Q: The target is a HIT family protein from Bacillota: MKTDPNCVFCQKTEADYIVENELAASFLDFYPVSKGHTLIIPKRHVRQIWDVTAEERKAIWDLIEQNKAILDEKCHPDGYNVTINSGAAAGQSVFHCHIHLIPRYWSEDPQRKPVPAQYLIPNKRPQFKGMD

The starting binder is a nanobody: QVQLVESGGGSAQPGGSLRLSCAVSGSLPNLPSAGWFRQAPGKQRELVARILAVIDYPNYADSVKGRFTISRDNGWNTVYLQSNSLKPEDSAVYYCNVKKLDYPRNRAIDYWGQGTQVTVSS

This is the structural model for those sequences.
């Protein structure tokens, strides 16, 4: 399986993973938007979602479902964003394909009105302070 | 920095139990993970169990699933490994590990204890 030793996602190991299968793995984001913010990646080093195979897409989706079940049990979120930033103009900063699974909670901002993630244009990465 | 001291190792018969403890000094809220690794003579250090602290989610090596249970106290001052149904192949030095995020270098830093010996008679 093709990897790049300079890629921070390729450097992840089973000790970092929440779950994995043959073609994909998941781990917590270093700079989470919210508690439980999870990244799901193909194990192969590919830059964008357009470069994955059909088998890799299935493997990724299977892990999204498994991680959602774990997060439901452990964190009880009120909703989720599932987003893919493909290309620098879309906010991709690590060029190894990754899917964001972001649990959302009314407690993040009790007055917040929900908006779809595609209307969020971040100038700075959100901080989840519980990871320090 | 973070200091880790293991205890609770010793000798057991096959089928027996040991409870390992790891005292974490300099405990910090929001640890990314804590866990146990082991190393038998002539073998590489291997993961036994770990908890992802943010979501309180444990994971286990296949060789110990259903026999070992990782846990912690509410303050993350102590991490435990309850080792049941011990086998001779579980004999190893067991190391406590804490992984913290190093945001300036965009990587995690591992802290290790000195290890505690577990010996299961054959």
């Amino acid at each position: 399986m093709k990897t790049d030793p300079n890629c921070v996602f390729c450097q992840k190991t089973e000790a970092d993973y929440i779950v994995e299968n043959e073609l994909a793995a998941s781990f917590l984001d270093f700079y989470p938007v919210s508690k439980g913010h999870t990244l799901i990646i193909p194990k192969r080093h590919v830059r964008q979602i357009w470069d994955v195979t059909a088998e890799e897409r299935k493997a990724i989706w299977d892990l999204i479902e498994q991680n959602k079940a774990i997060l439901d049990e452990k964190c009880h979120p009120d909703g989720y964003n599932v987003t893919i930033n493909s290309g620098a103009a879309a906010g991709q900063s690590v060029f190894h394909c990754h899917i964001h699974l972001i649990p959302r909670y009314w407690s993040e901002d009790p007055q917040r009105k929900p908006v779809p993630a595609q209307y969020l244009i971040p100038n700075k990465r959100p901080q989840f302070k519980g990871m320090d | 920095q973070v200091q880790l001291v293991e205890s609770g190792g010793g000798s057991a018969q096959p089928g027996g139990s040991l409870r390992l403890s790891c005292a974490v000094s300099g405990s910090l809220p929001n640890l990314p993970s804590a866990g146990w690794f082991r190393q038998a003579p002539g073998k590489q250090r291997e993961l036994v169990a770990r908890i992802l602290a943010v979501i309180d989610y444990p994971n286990y090596a296949d060789s110990v699933k259903g026999r070992f249970t990782i846990s912690r106290d509410n303050g993350w001052n102590t991490v435990y490994l309850q080792s049941n149904s011990l086998k001779p192949e579980d004999s190893a030095v067991y190391y406590c590990n804490v992984k913290k995020l190093d945001y300036p270098r965009n990587r995690a830093i591992d802290y290790w204890g000195q290890g505690t010996q577990v010996t299961v008679s054959s």

Where do they meet?

A: The structures and binding outcomes here are all computer predictions, not measurements. Numbering runs sequentially along each chain, without an antibody scheme.

The binder's framework Phe37 rests on target Ala15. In CDR2, Arg50 hydrogen-bonds to the backbone of target Ala15 and Tyr17, while Leu52, Ile55 and Tyr57 cover a hydrophobic patch formed by target Ile18, on a strand, and Ile70 and Cys75, on a helix. In CDR3, Lys99 pairs with target Asp16, and Leu101 and Tyr103 meet the target loop carrying Phe30 and Tyr31.

Q: What happens in trial 1, with Asn30Tyr + Tyr57Phe?

A: Binder Asn30, in CDR1, has no stable target contact, while Tyr57 lies against target Ile18 and Ile70. The modelled interface deteriorates sharply. No reliable pose emerges, so the lost hydroxyl at 57 and the added bulk at 30 both remain possible causes.

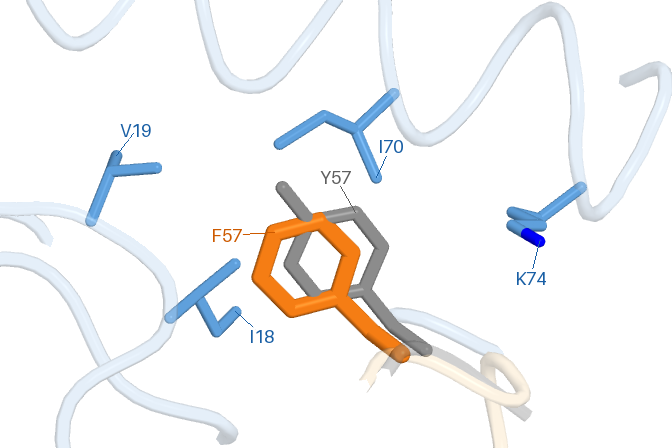
Tyr57Phe, with the old side chain in gray, the new one in orange, and target Ile18, Val19, Ile70 and Lys74 in blue. Each close-up shows one of several predicted models, with close polar atoms joined by dashes; the description keeps to bonds found in a majority of the models.

Q: And trial 2, Lys99Arg?

A: Binder Lys99 forms a salt bridge with target Asp16. The modelled interface is essentially unchanged, and the starting design stays. Arginine makes the same bridge, so one positive charge seems to stand in for the other here.

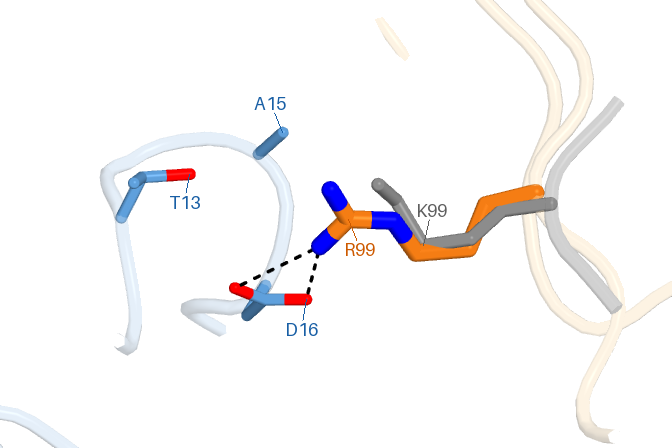
Lys99Arg beside target Thr13, Ala15 and Asp16.

Q: What does Leu101Met do in trial 3?

A: Binder Leu101 sits against target Phe30. The modelled interface improves greatly, making this the best design so far. Methionine keeps that contact, while binder Leu47 gains packing on target Ala15 and binder Leu52 on target Leu28, although the Lys99 salt bridge is lost. The more flexible side chain may let the binder settle differently.

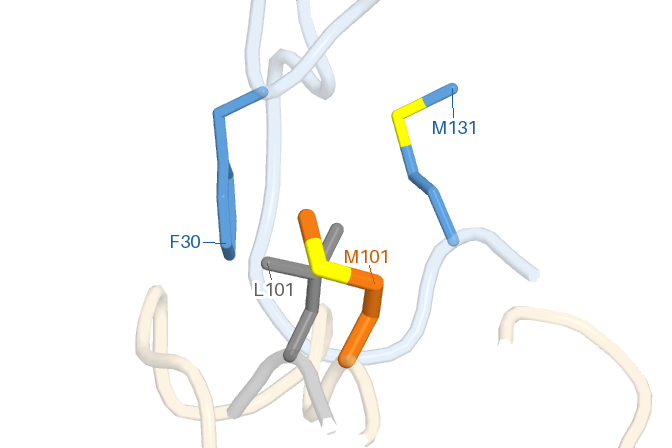
Leu101Met with target Phe30 and Met131.

Q: Trial 4 adds Val54Tyr + Pro104Lys to that design. How does it fare?

A: Binder Val54, in CDR2, only grazes target Leu28, Lys35 and Gly36, and Pro104, in CDR3, has no lasting contact. There is a large deterioration in the modelled interface, with no dependable pose. Tyrosine may be too big for the space, or CDR3 may need proline's rigidity.

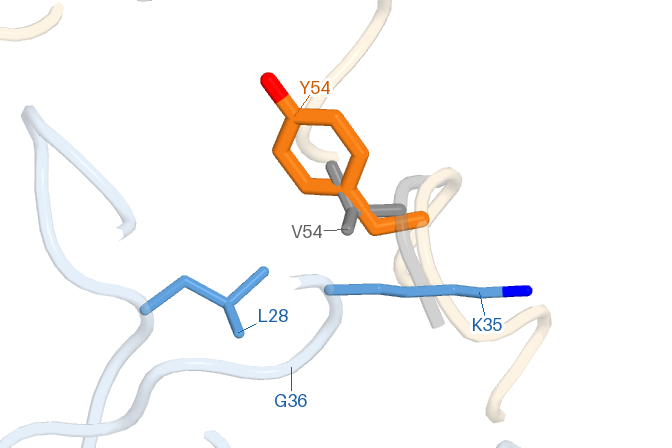
Val54Tyr near target Leu28, Lys35 and Gly36.

Q: What about Lys99Arg in trial 5, now alongside Met101?

A: In this design, binder Lys99 hardly reaches target Asp16. The modelled interface deteriorates markedly. Arginine restores the salt bridge, binder Arg50 gains packing on target Ala15, and binder Asn59 bonds to the backbone of target Ile18, but binder Leu47 loses its contact with Ala15. Since the same edit is neutral with Leu101, the bridge may disturb a fit particular to the Met101 design.

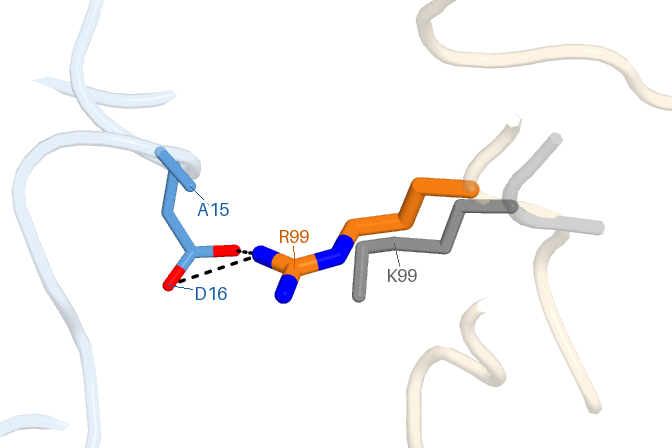
Lys99Arg with target Ala15 and Asp16.

Q: Trial 6 is Leu52Gly + Asp56Glu. What follows?

A: Binder Leu52 touches target Ile18 and Leu28, and Asp56 makes a backbone hydrogen bond with target Lys74. The pair makes the modelled interface deteriorate severely, leaving the binder's placement uncertain. Glycine removes a hydrophobic side chain and loosens the backbone, a plausible cause, though the longer acid could contribute.

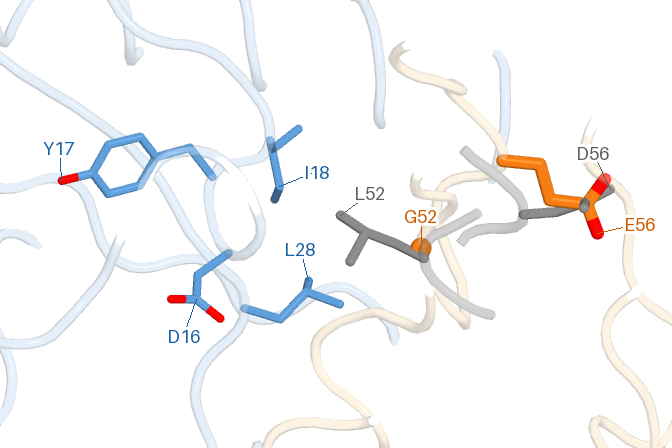
Leu52Gly + Asp56Glu with target Asp16, Tyr17, Ile18 and Leu28.

Q: And Lys100Leu in trial 7?

A: Binder Lys100, in CDR3, makes no consistent contact with the target. The modelled interface stays about level, and the edit is not kept. Leucine makes no steady contact either, which probably explains the indifference, although binder Asn106 loses its packing on target Tyr31.

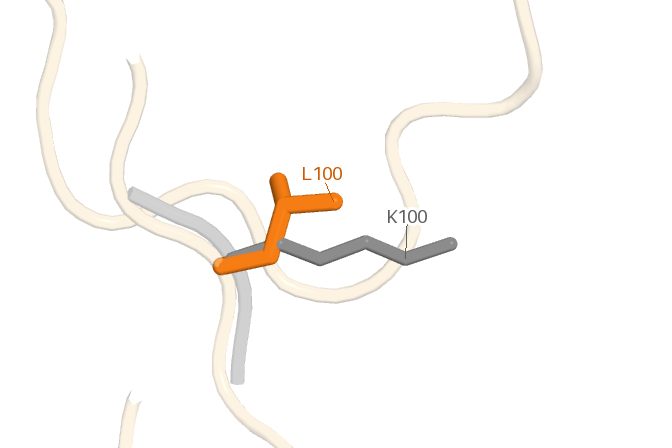
Lys100Leu, with no target residue near enough to draw.

Q: What comes of Met101Phe + Arg107Glu in trial 8?

A: Binder Met101 rests on target Phe30, which Arg107, also in CDR3, just brushes. The modelled interface deteriorates steeply, and no trustworthy pose is found. A rigid ring might crowd Phe30, or the charge reversal might unsettle CDR3.

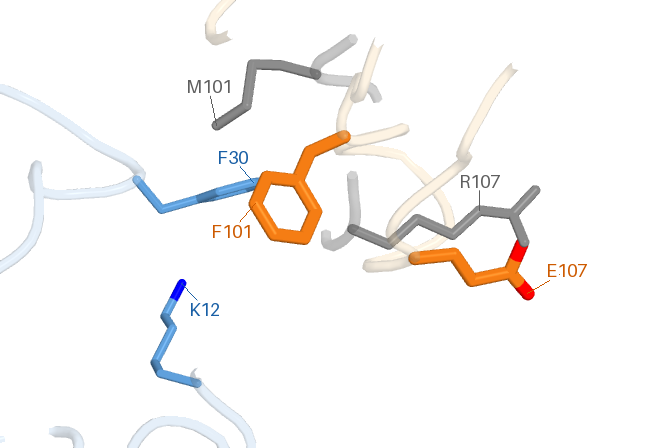
Met101Phe + Arg107Glu, overlaid on the earlier design's pose, with target Lys12 and Phe30.

Q: How about trial 9, Tyr57Lys + Met101Pro?

A: Binder Tyr57 covers target Ile18 and Ile70, and Met101 covers target Phe30. Here the modelled interface deteriorates badly, without a settled pose. Lysine brings charge to a hydrophobic patch and proline constrains the backbone, so either could be responsible.

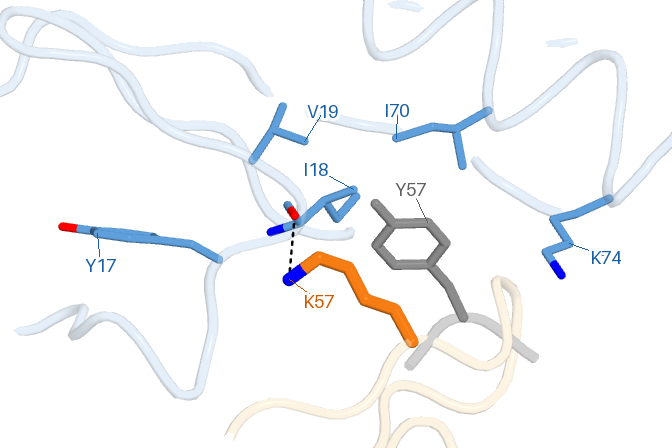
Tyr57Lys among target Tyr17, Ile18, Val19, Ile70 and Lys74.

Q: Trial 10 is Asn106Asp. What is the result?

A: Binder Asn106, in CDR3, both hydrogen-bonds to target Tyr31 and packs against it. Little changes in the modelled interface, so asparagine stays. Aspartate keeps both contacts, presumably because it has nearly the same shape and can also accept a hydrogen bond.

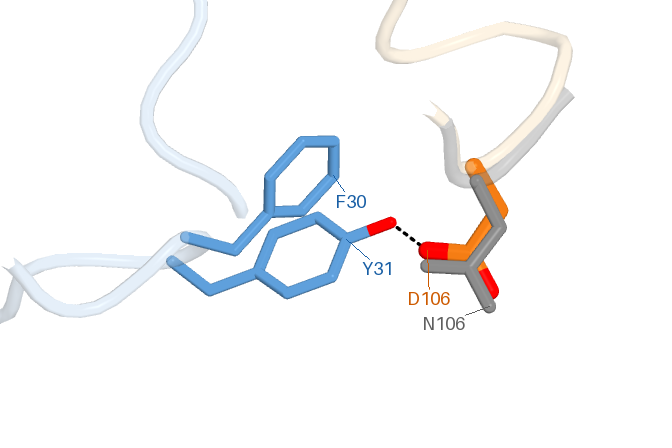
Asn106Asp beside target Phe30 and Tyr31.

Q: What does trial 11 show, with Pro32Ser + Tyr103Arg?

A: Binder Pro32, in CDR1, has no persistent target contact. Binder Tyr103 bonds to the backbone of target Phe30 and lies against Phe30 and Tyr31. The modelled interface improves, and both edits join Met101 in the best design so far.

Arg103 retains those contacts and adds a backbone hydrogen bond with Tyr31, while Ser32 still makes none. Packing is lost between binder Leu52 and target Leu28, and between binder Asn106 and Tyr31. Arginine's long chain and flat, charged tip suit aromatic neighbours, which may explain the gain, but an indirect effect of serine cannot be excluded.

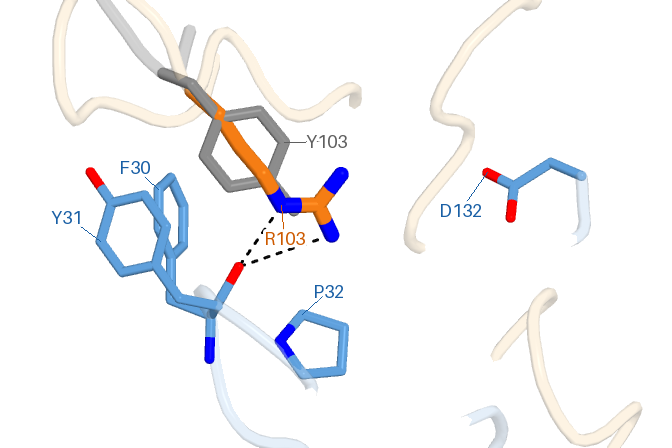
Tyr103Arg with target Phe30, Tyr31, Pro32 and Asp132.

Q: And trial 12, Lys99Arg + Met101Leu?

A: Binder Lys99 has only a glancing contact with target Asp16, and Met101 lies on target Phe30. The modelled interface holds roughly steady, and neither edit is carried forward. Arg99 forms the salt bridge and Leu101 keeps the packing. Together with trials 2 and 5, this suggests that arginine is tolerated better alongside leucine than methionine.

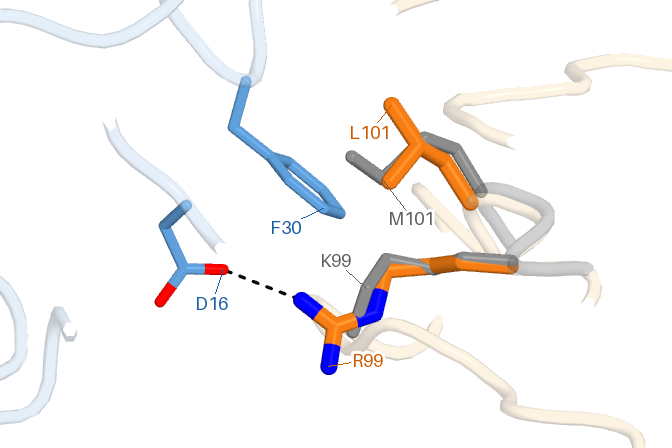
Lys99Arg + Met101Leu with target Asp16 and Phe30.

Q: Trial 13 combines Asn106Asp + Arg107Glu. How does that go?

A: Binder Asn106 hydrogen-bonds to target Tyr31, and Arg107 skims target Phe30. The modelled interface deteriorates. The hydrogen bond disappears, and both new residues merely graze Phe30. Asn106Asp alone is neutral in trial 10, which points to Arg107Glu or the adjacent negative charges, although the surrounding design has since changed.

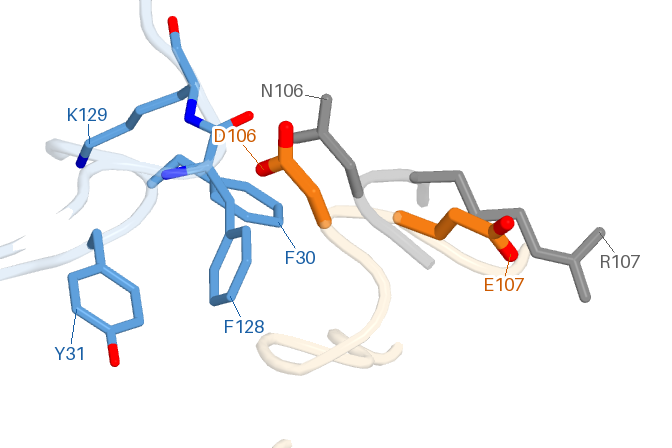
Asn106Asp + Arg107Glu near target Phe30, Tyr31, Phe128 and Lys129.

Q: What about Arg50Tyr + Ile55Met in trial 14?

A: Binder Arg50 bonds to the backbone of target Ala15 and Tyr17, while Ile55 touches target Ile18 and Cys75. A large deterioration of the modelled interface follows.

Yet Tyr50 bonds to the backbone of target Glu14 and Tyr17 and rests on Ala15, and Met55 reaches target Ile18, Leu28, Ile70, Leu71 and Lys74. Binder Val54 also meets Leu28, and the Lys99 salt bridge returns. These contacts do not explain the result: touching more of the target need not mean a better fit.

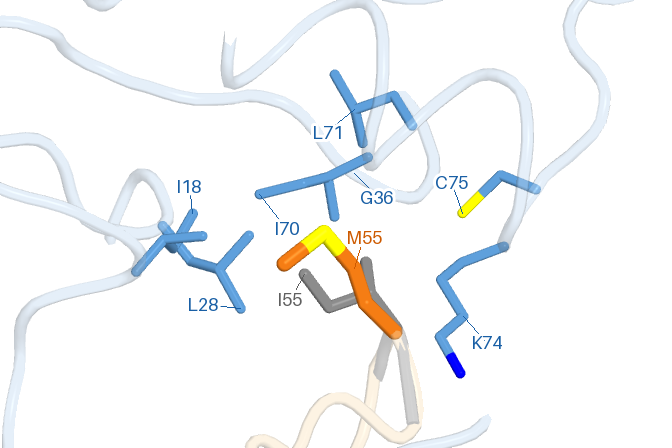
Ile55Met among target Ile18, Leu28, Ile70, Leu71, Lys74 and Cys75.

Q: How does Tyr57Leu + Arg107Ile do in trial 15?

A: Binder Tyr57 spans target Ile18 and Ile70, while Arg107 scarcely meets target Phe30. The modelled interface deteriorates heavily. Leu57 touches target Ile70 and Lys74, but both it and binder Ile55 lose Ile18. Ile107 remains marginal, and binder Asn106 regains packing on target Tyr31. Reduced cover of Ile18 is a likely cost, though losing Arg107 may matter too.

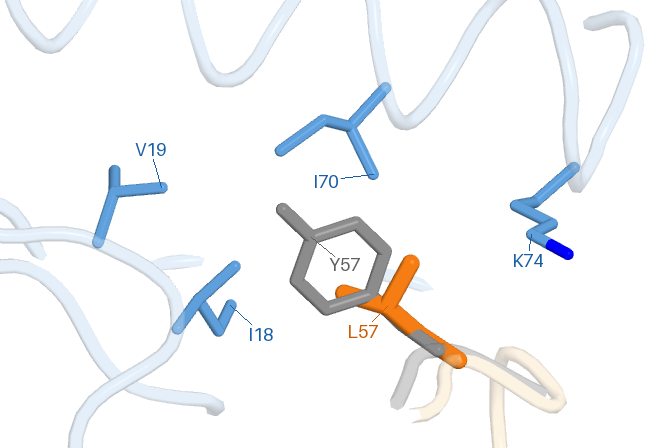
Tyr57Leu with target Ile18, Val19, Ile70 and Lys74.

Q: And trial 16, Arg50Leu + Met101Leu?

A: Binder Arg50 holds the target backbone at Ala15 and Tyr17, and Met101 sits on target Phe30. The modelled interface improves, and both edits are kept.

Leu50 packs against Ala15, and Leu101 against Phe30. Binder Ile55 gains target Leu28, binder Asn59 bonds to the backbone of target Glu14, and binder Lys99 again bridges to target Asp16. A compact hydrophobic residue may suit the alanine while letting neighbours supply the polar contacts, but neither edit is tested alone in this design.

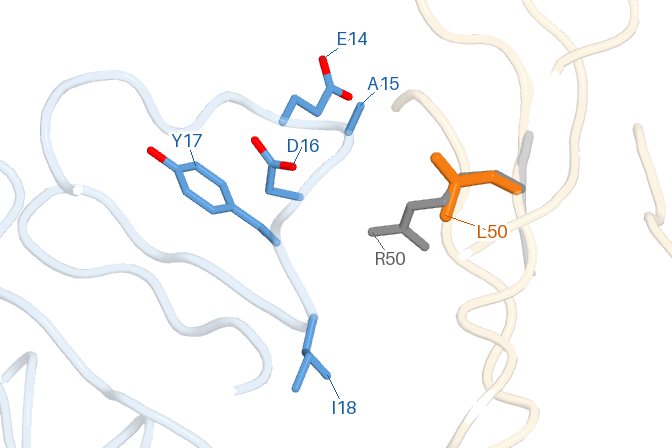
Arg50Leu beside target Glu14, Ala15, Asp16, Tyr17 and Ile18.

Q: Which design is best overall?

A: It is the one from trial 16, whose modelled interface is confidently predicted and greatly improved over the start. With position 101 back to leucine, it carries Pro32Ser + Arg50Leu + Tyr103Arg: QVQLVESGGGSAQPGGSLRLSCAVSGSLPNLSSAGWFRQAPGKQRELVALILAVIDYPNYADSVKGRFTISRDNGWNTVYLQSNSLKPEDSAVYYCNVKKLDRPRNRAIDYWGQGTQVTVSS

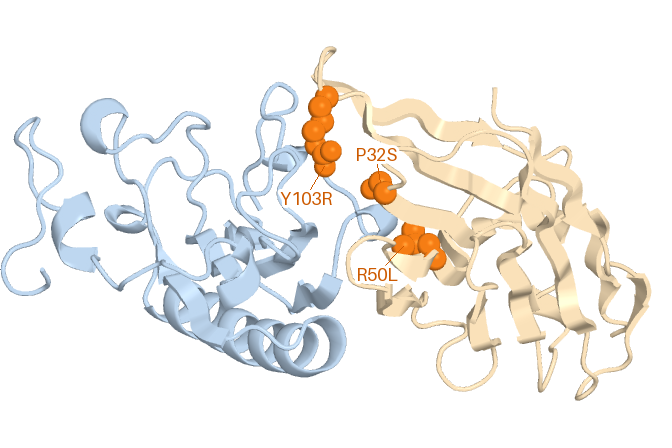
The whole final complex, with the target in pale blue, the binder in pale orange, and side chains that differ from the start as orange spheres.

Q: So what does this target want from a binder?

A: The predictions favor hydrophobic packing in three areas, edged by hydrogen bonds. Around target Ala15, that means binder Phe37, Leu47 and Leu50, with Asn59 bonding to the target backbone. Over target Ile18, Leu28, Ile70 and Cys75, it means branched aliphatic residues at binder 52 and 55 and tyrosine at 57. At target Phe30 and Tyr31, it means leucine or methionine at binder 101, depending on the rest of the design, arginine at 103 and a hydrogen-bonding residue at 106. Lysine at binder 99 is the safer partner for target Asp16, though that salt bridge alone does not ensure a gain.

The predictions disfavor designs that replace binder Tyr57 or Arg107, strip the side chain from 52, put tyrosine at 50 or 54, or put phenylalanine or proline at 101. Each of those changes comes paired with another edit, so they are grounds for caution rather than isolated causes.